Biochemist: The target is a DUF4160 domain-containing protein from Pseudomonadota: MPTVLRKYGLRFHFYGFDMGEPRHIHVAGHGGTAKIWLEPIELVEAKGFNAGDLKRIMEVVTDHHGQFVEAWDEFSKSVS

The starting antibody Fv, numbered sequentially along each chain, is: VH: EVQLVQSGAEVKKPGSSVKVSCKASGGTFSDYGISWVRQAPGQGLEWMGGIMPRFDMTNYAQKFQGRVTITADESTSTAYMELSSLRSEDTAVYYCARTHPFTLGFIESWGQGTLVTVSS VL: NFMLTQPHSVSESPGKTVTISCTRSSGKAYYFSAYWYQQRPGSAPTTVIYRGNKRPSGVPDRFSGSIDSSSNSASLTISGLKTEDEADYYCQSYDISLFITVFGGGTKLTVL

In silico complex, binder last:
Amino acid sequence: MPTVLRKYGLRFHFYGFDMGEPRHIHVAGHGGTAKIWLEPIELVEAKGFNAGDLKRIMEVVTDHHGQFVEAWDEFSKSVS
Amino acid sequence: EVQLVQSGAEVKKPGSSVKVSCKASGGTFSDYGISWVRQAPGQGLEWMGGIMPRFDMTNYAQKFQGRVTITADESTSTAYMELSSLRSEDTAVYYCARTHPFTLGFIESWGQGTLVTVSS
Amino acid sequence: NFMLTQPHSVSESPGKTVTISCTRSSGKAYYFSAYWYQQRPGSAPTTVIYRGNKRPSGVPDRFSGSIDSSSNSASLTISGLKTEDEADYYCQSYDISLFITVFGGGTKLTVL
């Protein structure tokens, strides 16, 4: 599914079947996965990440928040 | 239903340390975090720090950095808060609180509190 | 980093409605999530609102919460006030990127 950003060995992406849900971003990499709401930013679930990975992930989501929201809205239009 | 039972009241001298325990029953210990919040007499709630055992992650409020140590023992389902270099202003009720497994800010339930009195 | 400011006290009559404000001193709009706790004298706090507007099981629906992220403001509203609602109320928020938590100074609610 569409990748929005790759950074620090992590892939920040969407699933097409998620577009009926509140805005969020999925993360994969370093043997882990995570799901993060974007409004407000909240870690929903995480597997396979250590504390350093989680802190790095939340920093990226914070720093790129506008990019992720814009990408969600754009992708949501394309699948409807 | 998770229940949190804290150790009993303590009286301490200035300059010493105190270690308060918080035993959880019900649920799986690694499925949640534990925060520590204190309340001095007549004062408000003050977050000290917390631990998320699943991630071996501990975070502290800047005010307590260097004086507080929070640990957990998964085998006994017990969290600990140790505060060193005690002063009279550390006299307070100390609460442990169960938090959401991925954040220390979402408090779901509270322990009964432990009074720590620091007097000379 | 940020502070949460609450009025020191509020009062209102039984049956009426009260709103307790909680203002964040600074922060990004998309970070603001608020939690509310009730504390009666001599007792541990209990959670009455989480994630801005949600109630835990067992909390009456006369307790409601709201957030206005653009104004750094959260509110706890208690309708149909009862004498048992007389307590201290604390708001709380967190910085998810630093994994730290902040409480407001507390508000004493008197029901006259």

Structural biologist: All structures and binding changes here are computational predictions, not measurements.

Biochemist: Light-chain L:Ile96 rests on the target's Met58. How does L:isoleucine 96 to valine affect binding?

Structural biologist: Positively, by prediction, so this mutant becomes the current lead. Valine packs against target Ile41, perhaps fitting more easily, although L:Tyr31 loses its hydrogen bond to target Thr62.

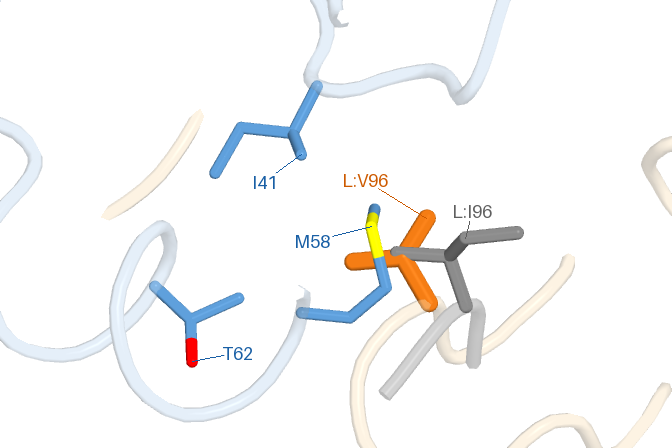
L:isoleucine 96 to valine, old side chain gray and new orange, with target Ile41, Met58 and Thr62 blue. These views use one predicted model apiece and draw its polar contacts as dashes; the description keeps to bonds found in a majority of the models.

Biochemist: Keeping target residues unprefixed, L:Ser97 touches Thr62. Predict how L:serine 97 to isoleucine affects complex formation.

Structural biologist: It is predicted to be unaffected. Isoleucine also reaches Glu59, but a hydrocarbon probably gains little beside a carboxylate.

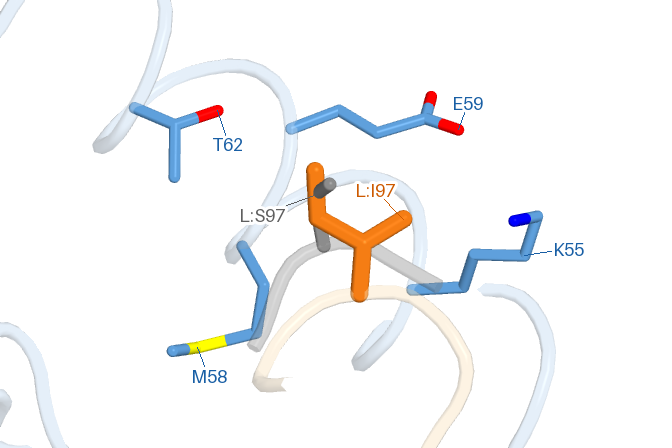
L:serine 97 to isoleucine, near Glu59 and Thr62.

Biochemist: Heavy-chain H:Phe55 contacts Ala46 and Leu54, H:Asn59 grazes Lys55, and L:Tyr30 meets Ile41 and His65. Is binding better or worse with H:phenylalanine 55 to tyrosine, H:asparagine 59 to glutamine and L:tyrosine 30 to leucine?

Structural biologist: Worse, the model suggests. H:Tyr55 adds a hydrogen bond to Ala46's backbone, H:Gln59 stays peripheral, and L:Leu30 loses the Ile41 packing. No single mutation can be blamed.

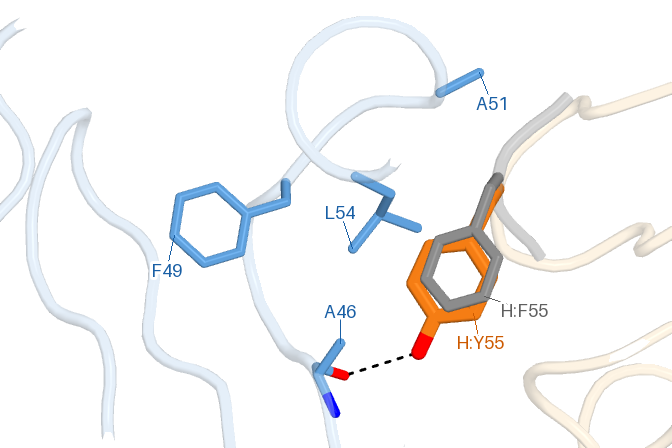
H:phenylalanine 55 to tyrosine, near Ala46 and Leu54.

Biochemist: True or false: changing only that ring on Ile41 and His65, L:tyrosine 30 to valine, would outperform the current lead.

Structural biologist: False, a predicted tie. Valine merely brushes Pro40, so the ring seems dispensable.

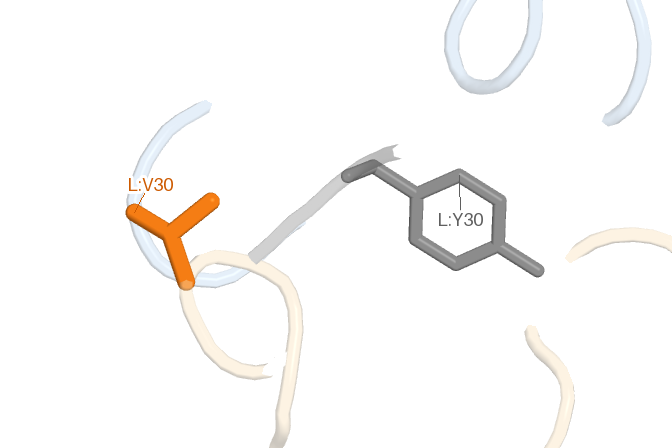
L:tyrosine 30 to valine, with the old binder overlaid on the new pose.

Biochemist: At that same spot, what's the effect of L:tyrosine 30 to histidine?

Structural biologist: Neutral, as computed. Histidine makes no lasting contact, again suggesting this side chain contributes little.

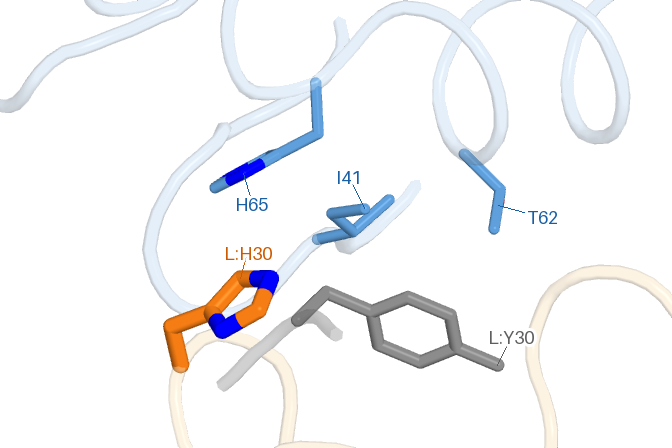
L:tyrosine 30 to histidine, near Ile41, Thr62 and His65.

Biochemist: H:Phe102 lies along the strand from Leu43 to Ala46, and L:Phe99 against helical Leu54, Lys55 and Met58. Predict the outcome of H:phenylalanine 102 to asparagine, L:tyrosine 30 to serine and L:phenylalanine 99 to tyrosine.

Structural biologist: Complex formation is predicted to be strongly disfavoured. The antibody cannot be placed reliably, so contacts offer no explanation.

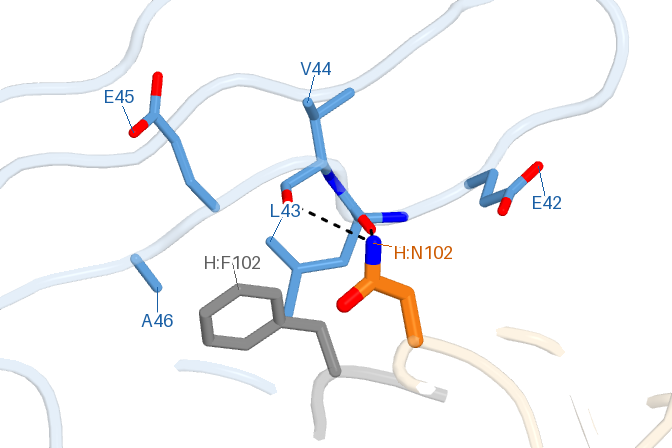
H:phenylalanine 102 to asparagine, with Glu42 through Ala46.

Biochemist: On that strand, does binding get worse or better with H:phenylalanine 102 to threonine alone?

Structural biologist: Most likely neither, the model says. Threonine touches Leu43 and hydrogen-bonds to its backbone, possibly offsetting the lost ring.

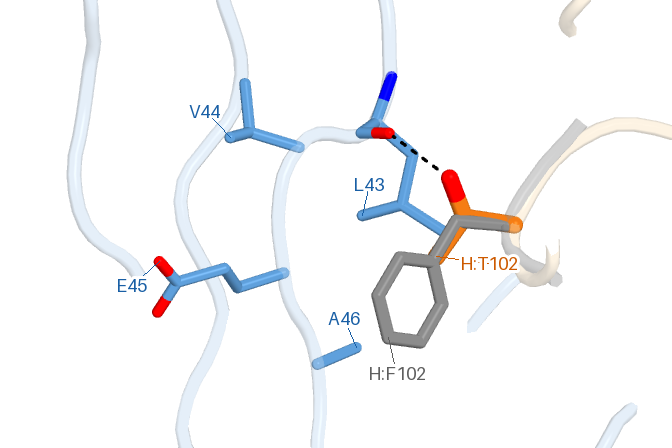
H:phenylalanine 102 to threonine, beside Leu43 through Ala46.

Biochemist: L:Tyr31 now only skims Pro40. True or false: L:tyrosine 31 to histidine would beat the current lead.

Structural biologist: False, they are expected to tie. Histidine settles against Pro40, apparently a contact of little value.

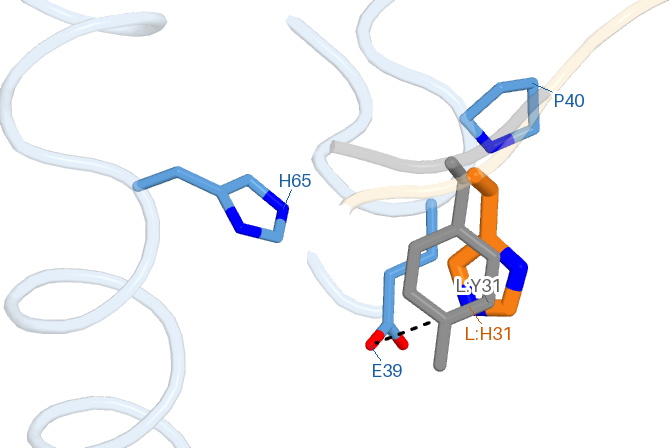
L:tyrosine 31 to histidine, near Glu39, Pro40 and His65.

Biochemist: Back at Leu54, Lys55 and Met58, what's the effect of L:phenylalanine 99 to tyrosine alone?

Structural biologist: Strongly negative, by prediction, with no dependable binding geometry. The added hydroxyl may be buried against the helix without a partner. This mutation could account for the poor showing of the earlier triple mutant containing it.

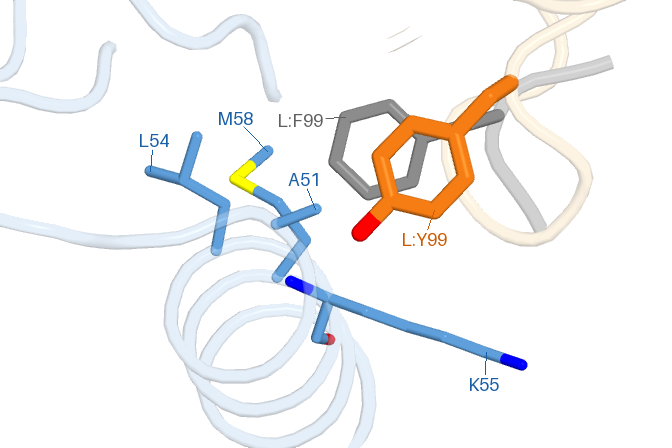
L:phenylalanine 99 to tyrosine, with Leu54, Lys55 and Met58.

Biochemist: H:Phe55 bridges Ala46 and Leu54. Predict the outcome of H:phenylalanine 55 to tryptophan.

Structural biologist: Complex formation is predicted to be disfavoured. Tryptophan keeps Leu54 but loses Ala46, perhaps being too bulky to fit between them.

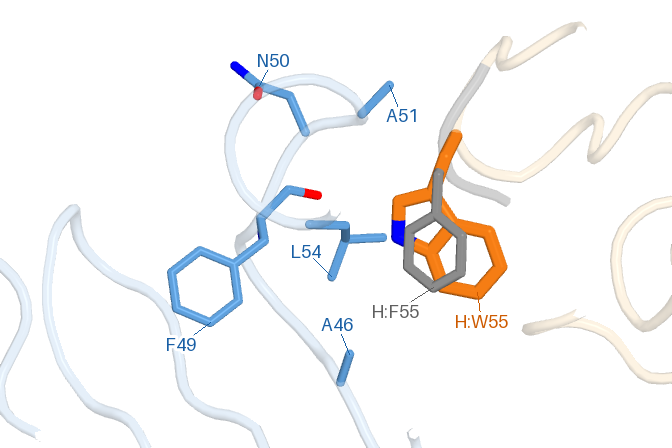
H:phenylalanine 55 to tryptophan, near Ala46, Phe49 and Leu54.

Biochemist: Returning to the ring skimming Pro40, is binding better or worse with L:tyrosine 31 to leucine?

Structural biologist: Better, the model suggests, and it joins the current lead. Leucine contacts Ile41 and Thr62; its branched shape probably covers nonpolar surface that tyrosine and histidine miss.

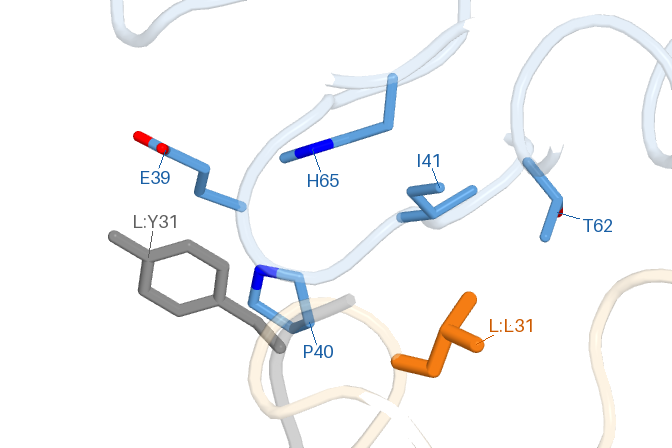
L:tyrosine 31 to leucine, near Pro40, Ile41 and Thr62.

Biochemist: True or false: between Ala46 and Leu54, H:phenylalanine 55 to threonine would outperform the current lead.

Structural biologist: False, it is predicted to underperform. Like tryptophan, threonine retains only Leu54, suggesting that spanning both residues matters.

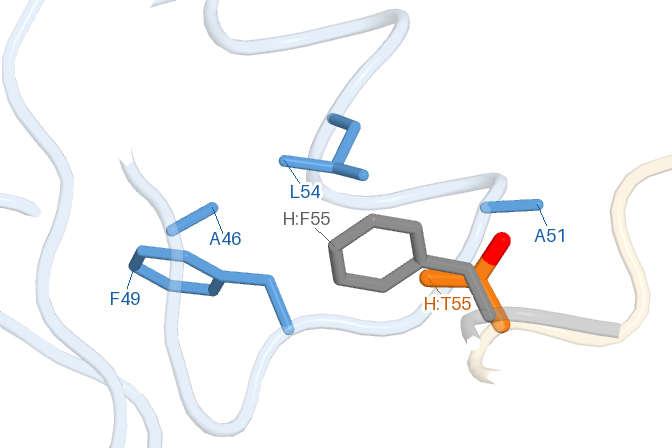
H:phenylalanine 55 to threonine, near Ala46 and Leu54.

Biochemist: H:Phe102 covers the strand, L:Ser33 grazes Pro40, and L:Arg51 forms a salt bridge with Glu42. What's the effect of H:phenylalanine 102 to methionine, L:serine 33 to histidine and L:arginine 51 to threonine?

Structural biologist: Neutral, as modelled. Methionine keeps Leu43 and Glu45, while histidine meets Pro40 and Glu42 and hydrogen-bonds to Ile41's backbone. The salt bridge disappears, so gains and losses may cancel.

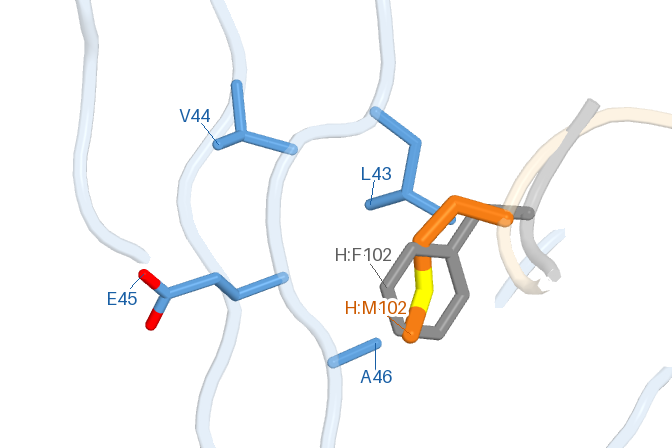
H:phenylalanine 102 to methionine, beside Leu43 through Ala46.

Biochemist: H:Thr103 hardly reaches Glu42 and Leu43. Predict the outcome of H:threonine 103 to serine.

Structural biologist: It is predicted to leave complex formation unaffected. Serine has no persistent contact, but there is probably little to lose.

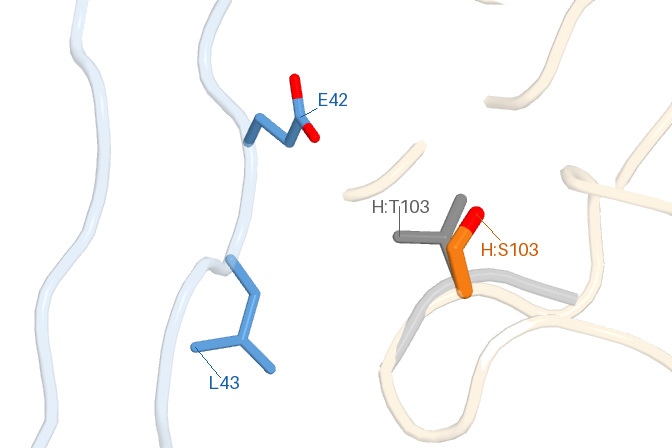
H:threonine 103 to serine, near Glu42 and Leu43.

Biochemist: Take both those strand-facing positions, plus L:Ser97, now just brushing Met58 and Thr62. Is binding better or worse with H:phenylalanine 102 to valine, H:threonine 103 to asparagine and L:serine 97 to glutamate?

Structural biologist: Better, by prediction, and all three enter the current lead. Valine rests on Leu43, glutamate on Thr62, and asparagine hydrogen-bonds to Glu42. L:Ser33 also bonds to Glu42, and H:Arg54 and H:His100 to the backbones of Ala46 and Val44. This polar network may explain the gain, though no mutation earns individual credit.

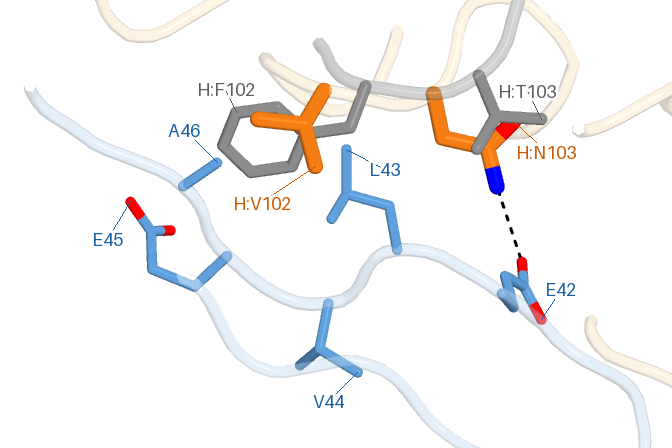
H:phenylalanine 102 to valine and H:threonine 103 to asparagine, beside Glu42 through Ala46.

Biochemist: L:Val96 now touches Ile41 and Met58. True or false: L:valine 96 to lysine would outperform the current lead.

Structural biologist: False, a computed tie. Lysine pairs with Glu42 and bonds to Ile41's backbone, but Met58 packing and the H:His100 hydrogen bond go. Stripping water from its charge may also offset the gains.

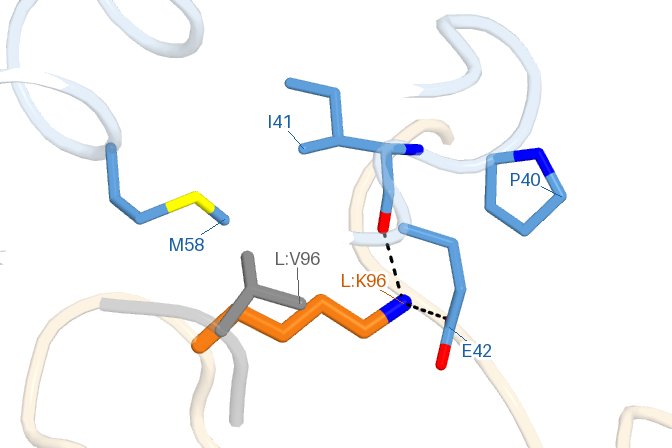
L:valine 96 to lysine, near Ile41, Glu42 and Met58.

Biochemist: H:His100 bonds to Val44's backbone. What's the effect of H:histidine 100 to tyrosine?

Structural biologist: Neutral, in the model. Tyrosine preserves that bond, and its extra packing against Val44 apparently adds little.

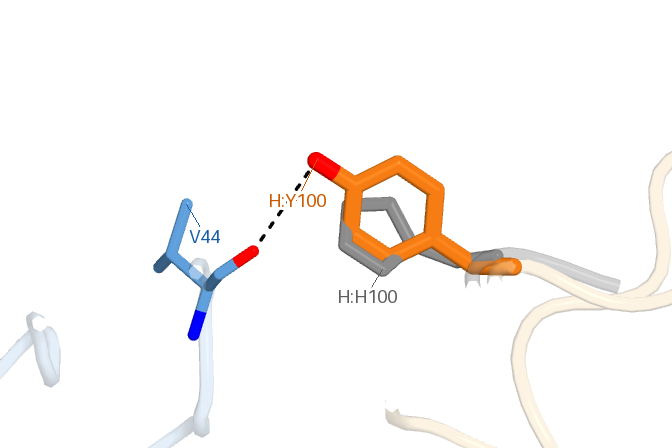
H:histidine 100 to tyrosine, beside Val44.

Biochemist: H:Phe55 contacts Ala46 and Leu54, H:Val102 touches Leu43, and L:Leu31 meets Ile41 and Thr62. Predict the outcome of H:phenylalanine 55 to tyrosine, H:valine 102 to tyrosine and L:leucine 31 to serine.

Structural biologist: Complex formation is predicted to be disfavoured. Both tyrosines bond to Ala46's backbone, but serine only grazes Pro40, and H:Arg54, H:His100 and L:Ser33 lose their hydrogen bonds. Those losses plausibly outweigh the gains.

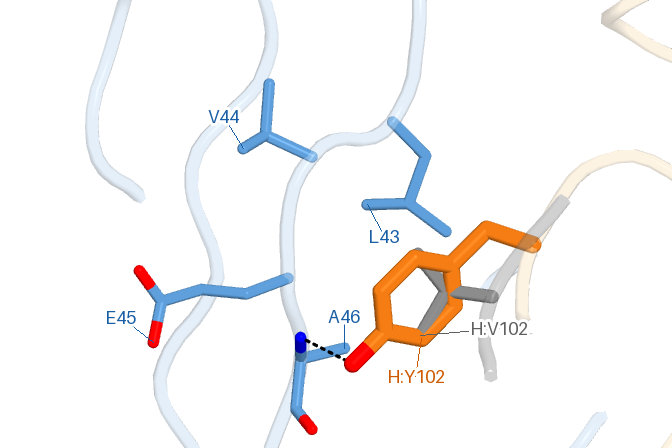
H:valine 102 to tyrosine, beside Leu43 through Ala46.

Biochemist: Which design is best overall?

Structural biologist: The one carrying H:Val102, H:Asn103, L:Leu31, L:Val96 and L:Glu97, predicted to bind far better than the start: VH: EVQLVQSGAEVKKPGSSVKVSCKASGGTFSDYGISWVRQAPGQGLEWMGGIMPRFDMTNYAQKFQGRVTITADESTSTAYMELSSLRSEDTAVYYCARTHPVNLGFIESWGQGTLVTVSS VL: NFMLTQPHSVSESPGKTVTISCTRSSGKAYLFSAYWYQQRPGSAPTTVIYRGNKRPSGVPDRFSGSIDSSSNSASLTISGLKTEDEADYYCQSYDVELFITVFGGGTKLTVL

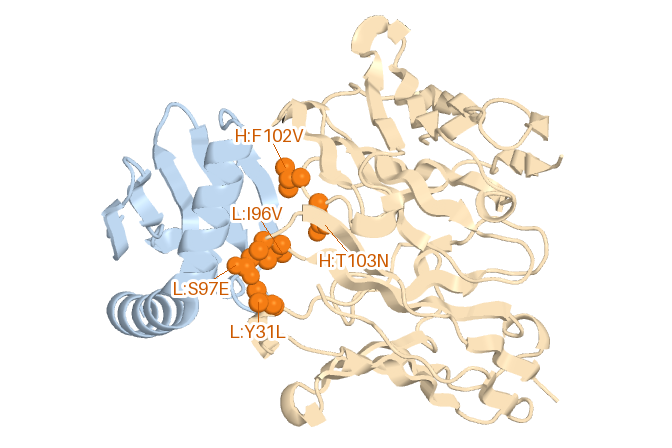
The final complex, target pale blue and binder pale orange, with mutated side chains as orange spheres.

Biochemist: What does this target want from a binder?

Structural biologist: The predictions favour closely fitted hydrophobic groups along the helix: L:Phe99 against Leu54, Lys55 and Met58, and H:Phe55 spanning Leu54 and Ala46. Around Ile41 they favour branched aliphatic residues, with L:Leu31 and L:Val96 each helping individually. Along the strand they favour hydrogen-bond partners for Glu42 and the backbone, as seen when H:Val102, H:Asn103 and L:Glu97 arrive together.

Positions L:30 and H:102 tolerate smaller side chains, and extra contacts alone guarantee nothing. The predictions argue against tryptophan or threonine at H:55 and, above all, tyrosine at L:99.